# Lab notebook: a nanobody against the paired docking domains Kj12C-NDD and Kj12B-CDD

The landmark of this site is a phenylalanine in a target strand, with acidic residues and a greasy helical surface close by. The target is NRPS Kj12C-NDD and Kj12B-CDD from *Xenorhabdus stockiae*, docking domains from a peptide-making enzyme system. The binder is a nanobody. Every complex was modelled and every outcome predicted from those models; nothing was measured.

Target sequence: GIDAAQIVDEALEQGITLFVVNNRLQYETSRDSIPTELLNKWKQHKQELIDFLNQLDSEEQTKGSGSGSGSGSGSLLKEKRKHFQAEQNSSQEYLRGEI

Starting binder sequence: QVQLVESGGGLVQAGDSLRLSCAASGRTSYLYAIAWFRQAPGKEREFVAAIRWIIGSTYYADSVRGRFTISKDNAKNTVNLRMNSLKSEDTAIYYCAATGLGNREPSPDPEQYYYWGQGTQVTVSS

Folding the sequences together gives this model.
């Protein structure tokens, strides 16, 4: 089968982070561009990469010693996330996209 | 697995500075971001600052912007939080947290972070 870890590690070695948001495969990098060969490889193996990346987080760690009470969630946190992203779109340059 | 260990907490006076460190160990090559959260007595855990593991972009809560600085030491696999101009409102247990690469986005929401340290107490007296 396809070695998704090898593909993710290849990307990391070139300064490219592959990650998942809402079950969609994303990339981020400080590089000026992404080699077409890598993009095509990631597209060809998209579902295997998503499955592998999701499995990395299947092992859980508990919260710190202060005990794990549930956090506030819902629309307020999503509203803060919108403002958080807008304020964090600063002068740092990077490429981000969906595969 | 990733292990996170915080250090550097203590008792300081208002106006003082303090530096917290978060040591990351284990499978750290697959981290997306490390963040600091804090929790004061009787309050919910709140976002303080974050740094993206590979690209190094930084993010701050409005209440600490301009006073706190987050940075990463690649050689030591540590993330530092330098806290200047401390106020009594900064008193809290500070937690280091991390996201992995799956089903994540950078977020001030603590539910998006799977890896957590045990916390370090910061107390700012007036």
């Amino acid at each position: 089968g396809i070695d998704a870890a090898q593909i993710v590690d290849e990307a990391l070695e070139q300064g490219i982070t592959l990650f998942v948001v809402n079950n969609r495969l994303q990339y981020e990098t400080s590089r000026d561009s992404i080699p077409t060969e890598l993009l095509n490889k990631w597209k060809q193996h998209k579902q295997e990469l998503i499955d592998f990346l999701n499995q990395l987080d299947s092992e859980e760690q508990t919260k710190g010693s202060g005990s794990g009470s549930g956090s506030g969630s819902g629309s307020l946190l999503k509203e803060k996330r919108k403002h958080f992203q807008a304020e964090q779109n600063s002068s740092q340059e990077y490429l981000r996209g969906e595969i | 697995q990733v292990q996170l260990v915080e250090s550097g907490g203590g008792l300081v006076q208002a106006g003082d500075s303090l530096r917290l460190s978060c040591a990351a160990s284990g499978r750290t090559s697959y981290l997306y971001a490390i963040a600091w959260f804090r929790q004061a007595p009787g309050k919910e855990r709140e976002f303080v600052a974050a740094i993206r593991w590979i690209i190094g972009s930084t993010y701050y809560a409005d209440s600490v912007r301009g006073r706190f600085t987050i940075s990463k030491d690649n050689a030591k696999n540590t993330v530092n939080l330098r806290m200047n101009s401390l106020k009594s409102e900064d008193t809290a247990i500070y937690y280091c947290a991390a996201t992995g690469l799956g089903n994540r986005e950078p977020s001030p929401d603590p539910e998006q972070y799977y890896y957590w340290g045990q916390g370090t107490q910061v107390t700012v007296s007036s």

Numbering is sequential along each chain. The phenylalanine is the target's F19. In the starting model, binder Y32 (CDR1) and L101 (CDR3) both packed on it, while the CDR3 backbone paired with target V20 in the same strand. Binder Y30 reached the helical surface around V8, L12 and L56, and binder R52 (CDR2) formed a salt bridge with target E28.

## 1. Y114->N

The mutation fell late in CDR3, where Y114 packed on target D57. The mutant ranked better and became the current lead. N114 touched D57 and Q61 only lightly, so its own contacts do not explain the gain. Elsewhere, the backbone of I55 gained a hydrogen bond to Q92, and N103 gained one to N23.

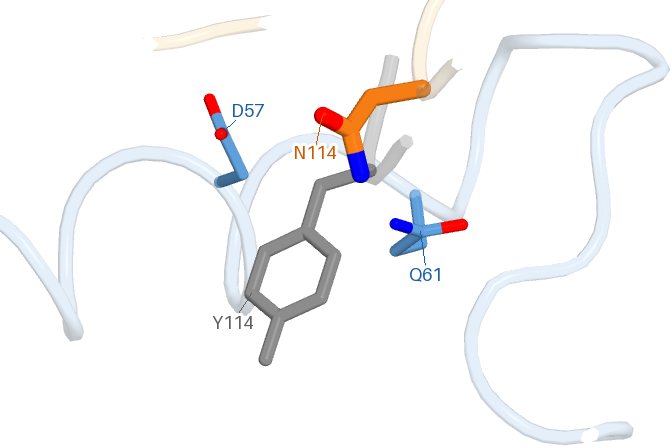
Y114->N beside target residues D57 and Q61, with the old side chain gray, the new one orange and the target blue. Here and below, any dashes link polar atoms that lie close in one sampled model; the text follows the consensus of the predictions, so the two can differ.

## 2. Y30->N / N103->T

In CDR1, Y30 packed on target V8, D9, L12 and L56 and hydrogen-bonded to D9. In CDR3, N103 paired backbone to backbone with V20, while its side chain hydrogen-bonded to N23 and to the backbones of N22 and N23. This double mutant ranked far worse, and the lead stayed put. The model gave no dependable placement for either new residue. Asparagine offers much less nonpolar surface than tyrosine, which may have hurt at position 30, but the two mutations were not separated.

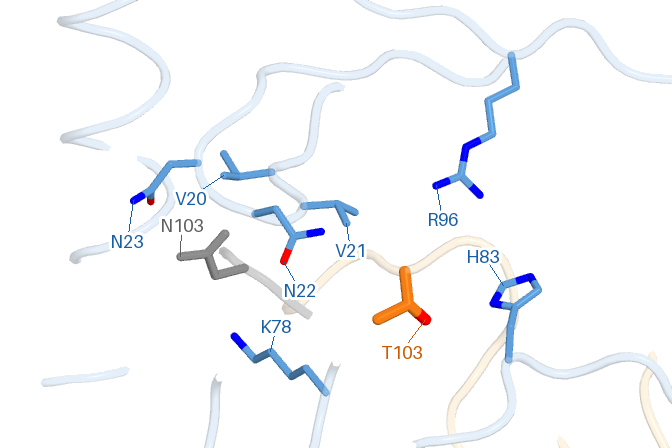
N103->T, laid onto the earlier design's pose, near target residues V20, N22 and N23.

## 3. S29->G / L101->V

S29 in CDR1 only brushed target L12. L101 in CDR3 packed on F19 and L53, and its backbone paired with V20. The pair of mutations made a far poorer predicted binder and was dropped. Neither position could be read reliably in the new model. Valine is smaller than leucine and may have filled the space by F19 and L53 less well, though S29->G could have contributed.

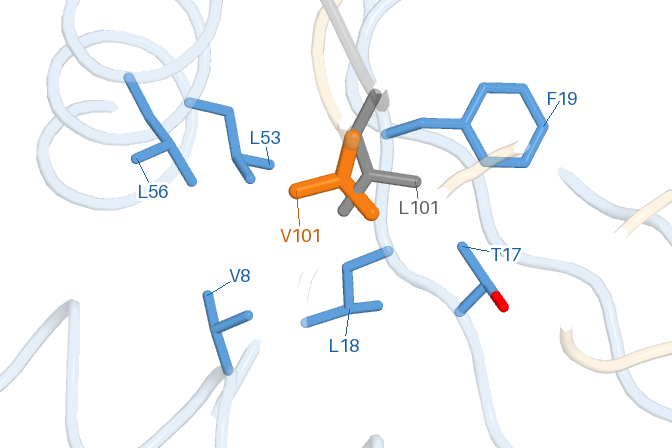
L101->V near target residues F19, L53 and L56.

## 4. T58->N

T58, in CDR2, made only slight contact with target E87 and S90. The mutant ranked worse than the current lead, which was kept. N58 did gain a backbone pairing with E87, and neighboring Y59 packed on Q85 and A86. Against that, A50 lost its packing on F84, and N103 lost hydrogen bonds to N23 and N54. The local gain probably did not make up for those losses.

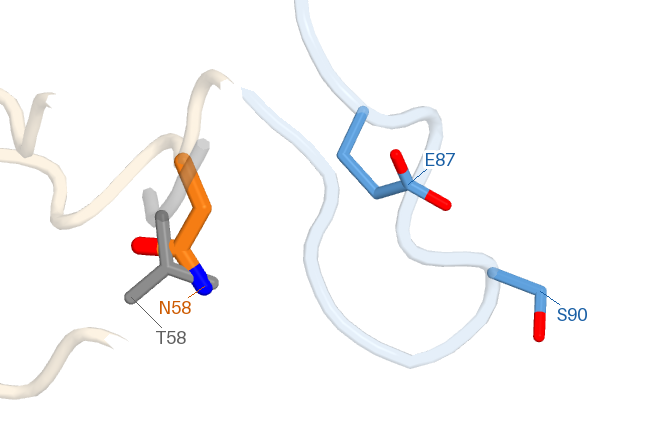
T58->N beside target residues E87 and S90.

## 5. I55->V

I55 in CDR2 packed on target E28, T29 and Y94, and its backbone hydrogen-bonded to Q92. With valine there, the mutant was a poorer predicted binder, so the lead was unchanged. V55 still packed on E28 and T29 but lost Y94 and the bond to Q92. The shorter side chain likely covered less of the surface.

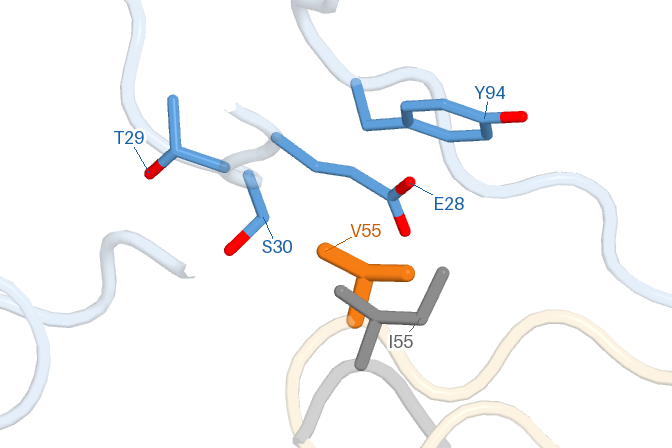
I55->V near target residues E28, T29 and Y94.

## 6. S29->E / Y32->D

Both mutations put an acid into CDR1. S29 grazed target L12, while Y32 packed on F19 and hydrogen-bonded to E28. The double mutant ranked far worse and was not carried forward. Its new contacts could not be trusted. Repulsion is a plausible cause, since D32 would carry the same negative charge as nearby E28, but the share of each mutation is unknown.

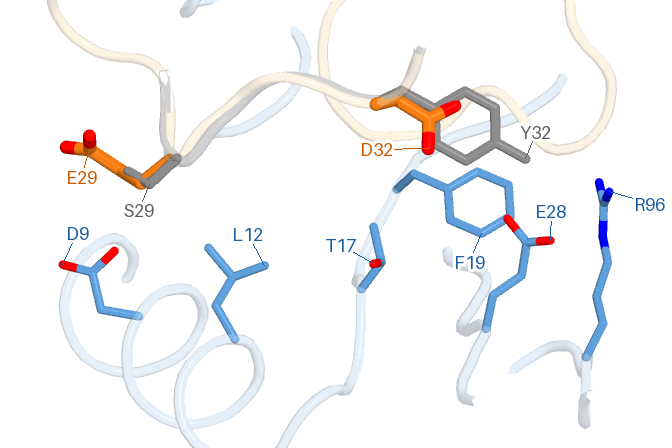
S29->E and Y32->D, laid onto the earlier design's pose, near target residues D9, L12, F19 and E28.

## 7. G102->R

G102 sat in CDR3, lightly touching target V20, L53, N54 and D57. The arginine mutant ranked worse, leaving the lead in place. The model did not settle on a reliable position for R102. Glycine has no side chain beyond a hydrogen, so a likely problem is finding room for a long one here.

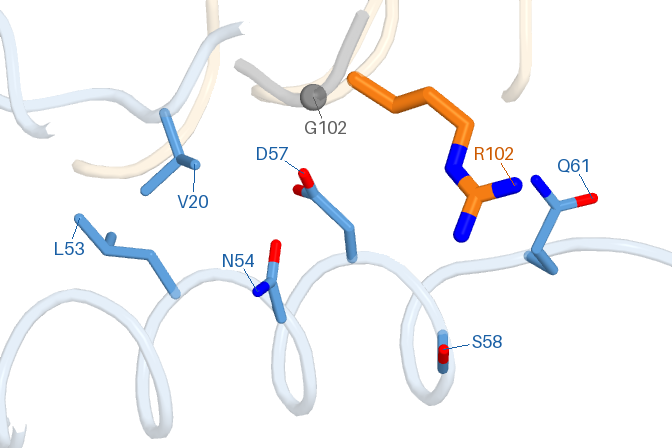
G102->R near target residues V20, L53, N54 and D57.

## 8. Y32->K / N103->L

Y32 packed on target F19 and hydrogen-bonded to E28; N103 held V20, N22, N23 and N54 through its backbone and side chain. The double mutant was a poorer predicted binder, and the lead stood. The whole pose shifted. K32 kept F19 but made no recorded contact with E28, and L103 now met D57 instead of its former partners. A leucine side chain cannot hydrogen-bond as asparagine's can, which may account for part of the loss.

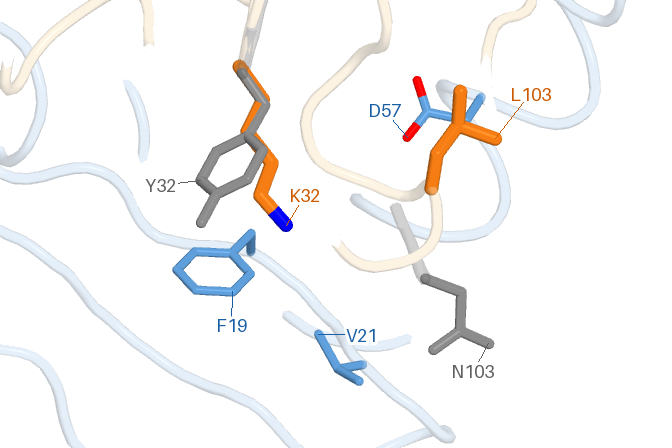
Y32->K and N103->L, with the old binder laid onto the new pose, near target residues F19, V21 and D57.

## 9. L101->Y / Y115->W

L101 packed on target F19 and L53 and paired with V20 through its backbone. Y115, further along CDR3, packed on E60. Together the two mutations ranked far worse and were set aside. Neither new side chain was placed with confidence. Tyrosine is bulkier and more polar than leucine, so it may have suited the L101 site poorly, but Y115->W was never tested apart from it.

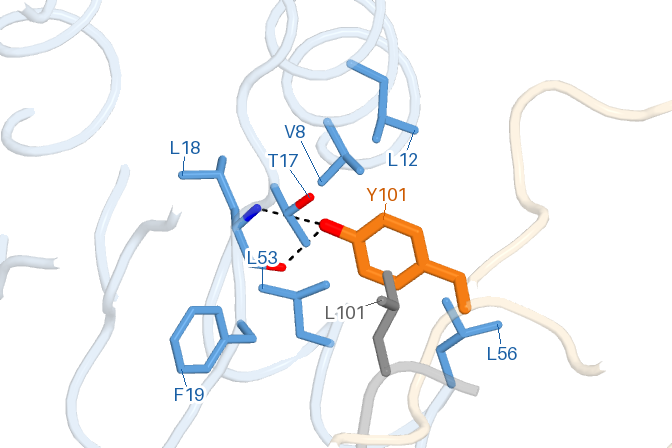
L101->Y near target residues F19, L53 and L56.

## 10. L101->A / E105->F

Here L101, with its F19, L53 and V20 contacts, was changed along with E105, which packed on target V21. The result was a far poorer predicted binder, and the lead did not move. No trustworthy contacts emerged for A101 or F105. Alanine leaves much less nonpolar surface to meet F19 and L53, a probable weakness, although the effect of F105 cannot be excluded.

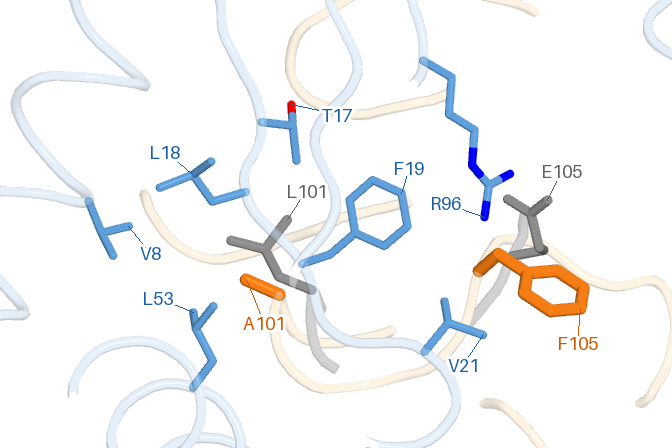
L101->A and E105->F near target residues F19, V21 and L53.

## 11. S57->Y / L101->V

S57 in CDR2 lightly touched target Q92 and Y94, and L101 again held F19, L53 and V20. This mutant ranked far worse and was discarded. Neither new residue had a settled placement. The shorter valine may again have packed less fully, but the bulky tyrosine at position 57 is an equally open suspect.

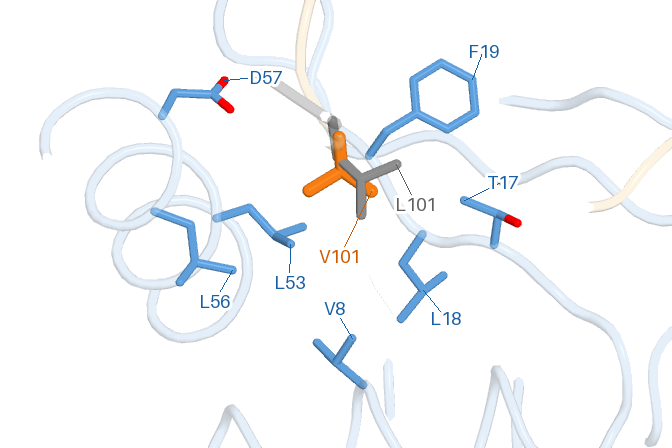
L101->V near target residues F19, L53 and D57.

## 12. S29->R / T58->P

S29 grazed target L12, and T58 made slight contact with E87 and S90. The double mutant ranked better and became the current lead. R29 formed a salt bridge with D9, while P58 had no lasting contact with the target. The pairing of opposite charges at R29 and D9 is the likelier contributor, though the mutations were not tested singly.

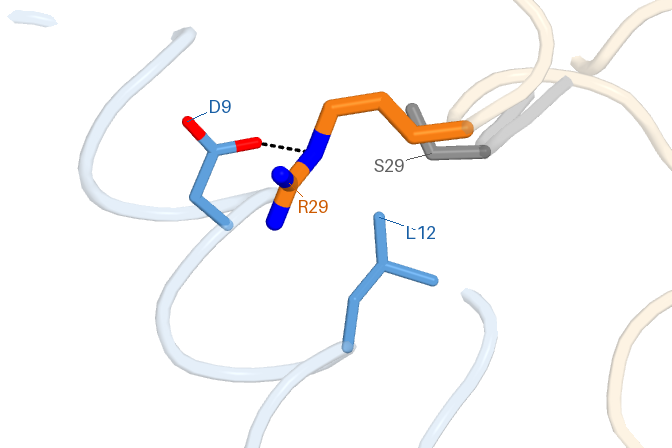
S29->R near target residues D9 and L12.

## 13. Y32->K / L101->I

Y32 packed on target F19 and hydrogen-bonded to E28; L101 packed on F19 and L53 and paired with V20. The double mutant ranked far worse, so the lead held. K32 kept only F19. I101 packed on T17 and L53, losing both F19 and the V20 pairing. A new salt bridge from E105 to R96 did not rescue the prediction. Isoleucine's different shape may have disturbed the fit, but K32 confounds that reading.

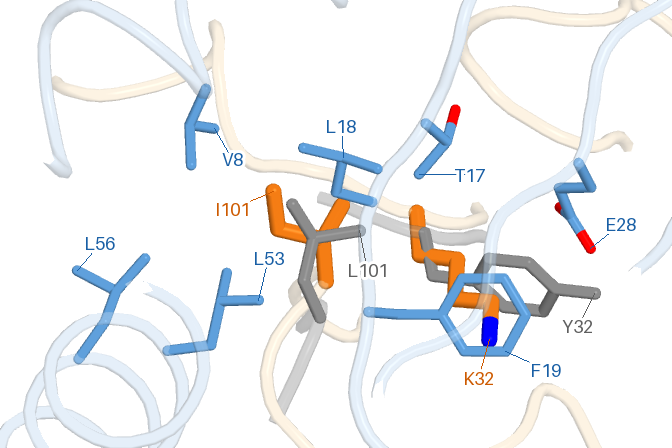
Y32->K and L101->I near target residues T17, F19, E28 and L53.

## 14. Y30->L / Y32->I

Y30 packed on target V8, D9, L12, F52 and L56 and hydrogen-bonded to D9. Y32 packed on F19 and hydrogen-bonded to E28. Replacing both gave a far poorer predicted binder, and the lead was retained. The model left both new residues uncertain. Leucine and isoleucine side chains cannot form the hydrogen bonds to D9 and E28, a likely cost of the change.

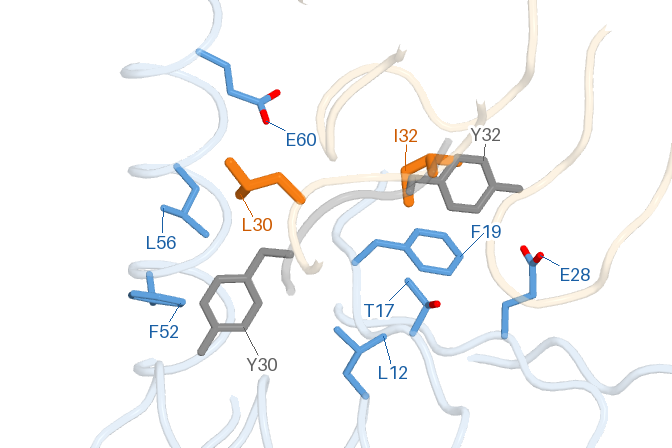
Y30->L and Y32->I near target residues L12, F19, E28 and L56.

## 15. R104->V / E105->G

In CDR3, R104 only skimmed target V20 and Q61, while E105 packed on V21 and formed a salt bridge with R81. The double mutant ranked better and became the current lead. V104 packed on F19, V21 and F84 and paired with V20 through its backbone; G105 barely met F84. Some contacts from F47, R52 and Y59 disappeared, as did the salt bridge. Nonpolar V104 against these nonpolar residues probably outweighed those losses, though G105's part is unresolved.

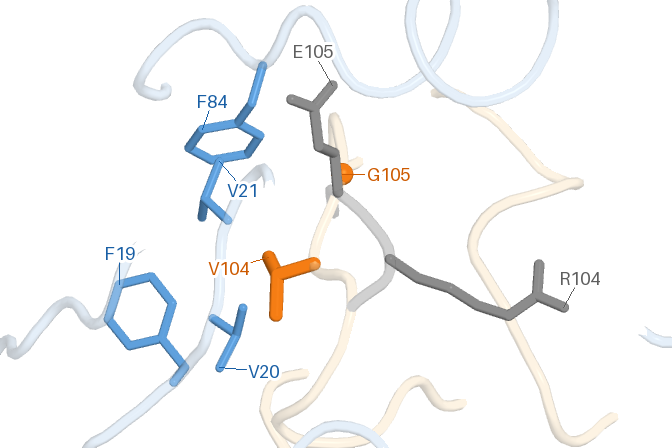
R104->V and E105->G, with the old binder laid onto the new pose, near target residues F19, V20, V21 and F84.

## 16. G56->K / G105->A

G56 in CDR2 brushed target Q92, and G105 in CDR3 brushed F84. The double mutant ranked worse, and the lead remained. K56 still only brushed Q92, and A105 lay lightly against R81 and Q85. N103 lost its backbone pairing with V20, which may matter, but the contacts do not show which mutation was responsible.

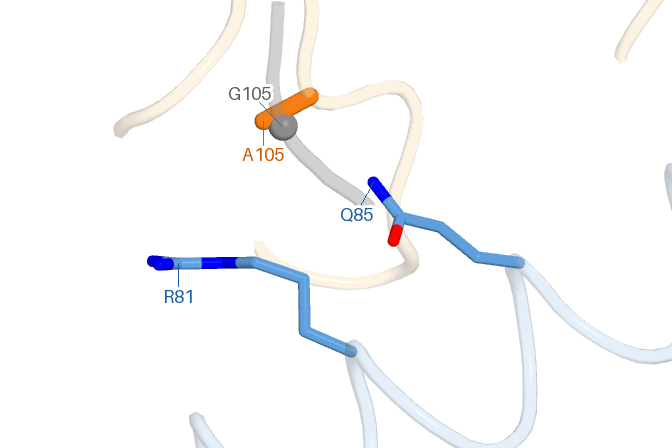
G105->A, with the old binder laid onto the new pose, near target residues R81 and Q85.

## 17. S57->I / N114->Y

S57 packed on target Q92 and hydrogen-bonded to it through its backbone; N114 packed on D57. The double mutant ranked about the same as the lead, and was not carried forward. I57 packed on Q92 and Y94 without the backbone bond, while Y114 packed on D57 and Q61 and hydrogen-bonded to Q61. Gains and losses may simply have offset each other.

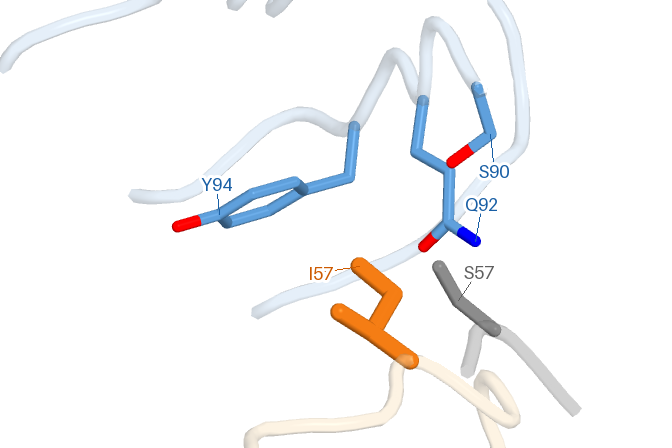
S57->I near target residues S90, Q92 and Y94.

## The final lead

The best design was the mutant from trial 15, carrying S29->R, T58->P, R104->V, E105->G and Y114->N. It ranked far better than the starting design, with a confidently modelled interface.

Final binder sequence: QVQLVESGGGLVQAGDSLRLSCAASGRTRYLYAIAWFRQAPGKEREFVAAIRWIIGSPYYADSVRGRFTISKDNAKNTVNLRMNSLKSEDTAIYYCAATGLGNVGPSPDPEQYNYWGQGTQVTVSS

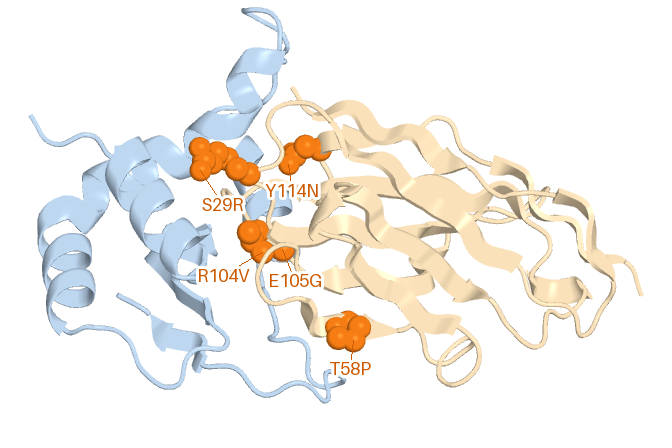
The whole final complex, with the target pale blue, the binder pale orange and the side chains that differ from the start shown as orange spheres.

## What this target wants from a binder

The predictions favor a nonpolar CDR3 centered on target F19. Position 101 appears to want leucine: valine, alanine, isoleucine and tyrosine all ranked far worse, though always alongside another mutation. Valine at 104 suits the nonpolar patch of F19, V21 and F84, with G105 beside it. N103 is best left alone, since both mutants that changed it ranked worse, again in combination.

In CDR1, tyrosines at 30 and 32 combine aromatic packing with hydrogen bonds to target D9 and E28. No replacement tried at either position ranked better, but none was tested singly. At position 29, a positive charge facing D9 looks favorable; acids in this loop are best avoided.

In CDR2, isoleucine at 55 is favored over valine, a result from a single mutation. Position 58 lies at the margin: asparagine alone ranked worse, and proline's own effect is unknown. R52, which was never varied, keeps a modelled salt bridge with E28.

Large side chains at G102 are a poor bet. Position 114 is less clear: asparagine ranked better than tyrosine early on, yet restoring tyrosine together with I57 made no real difference.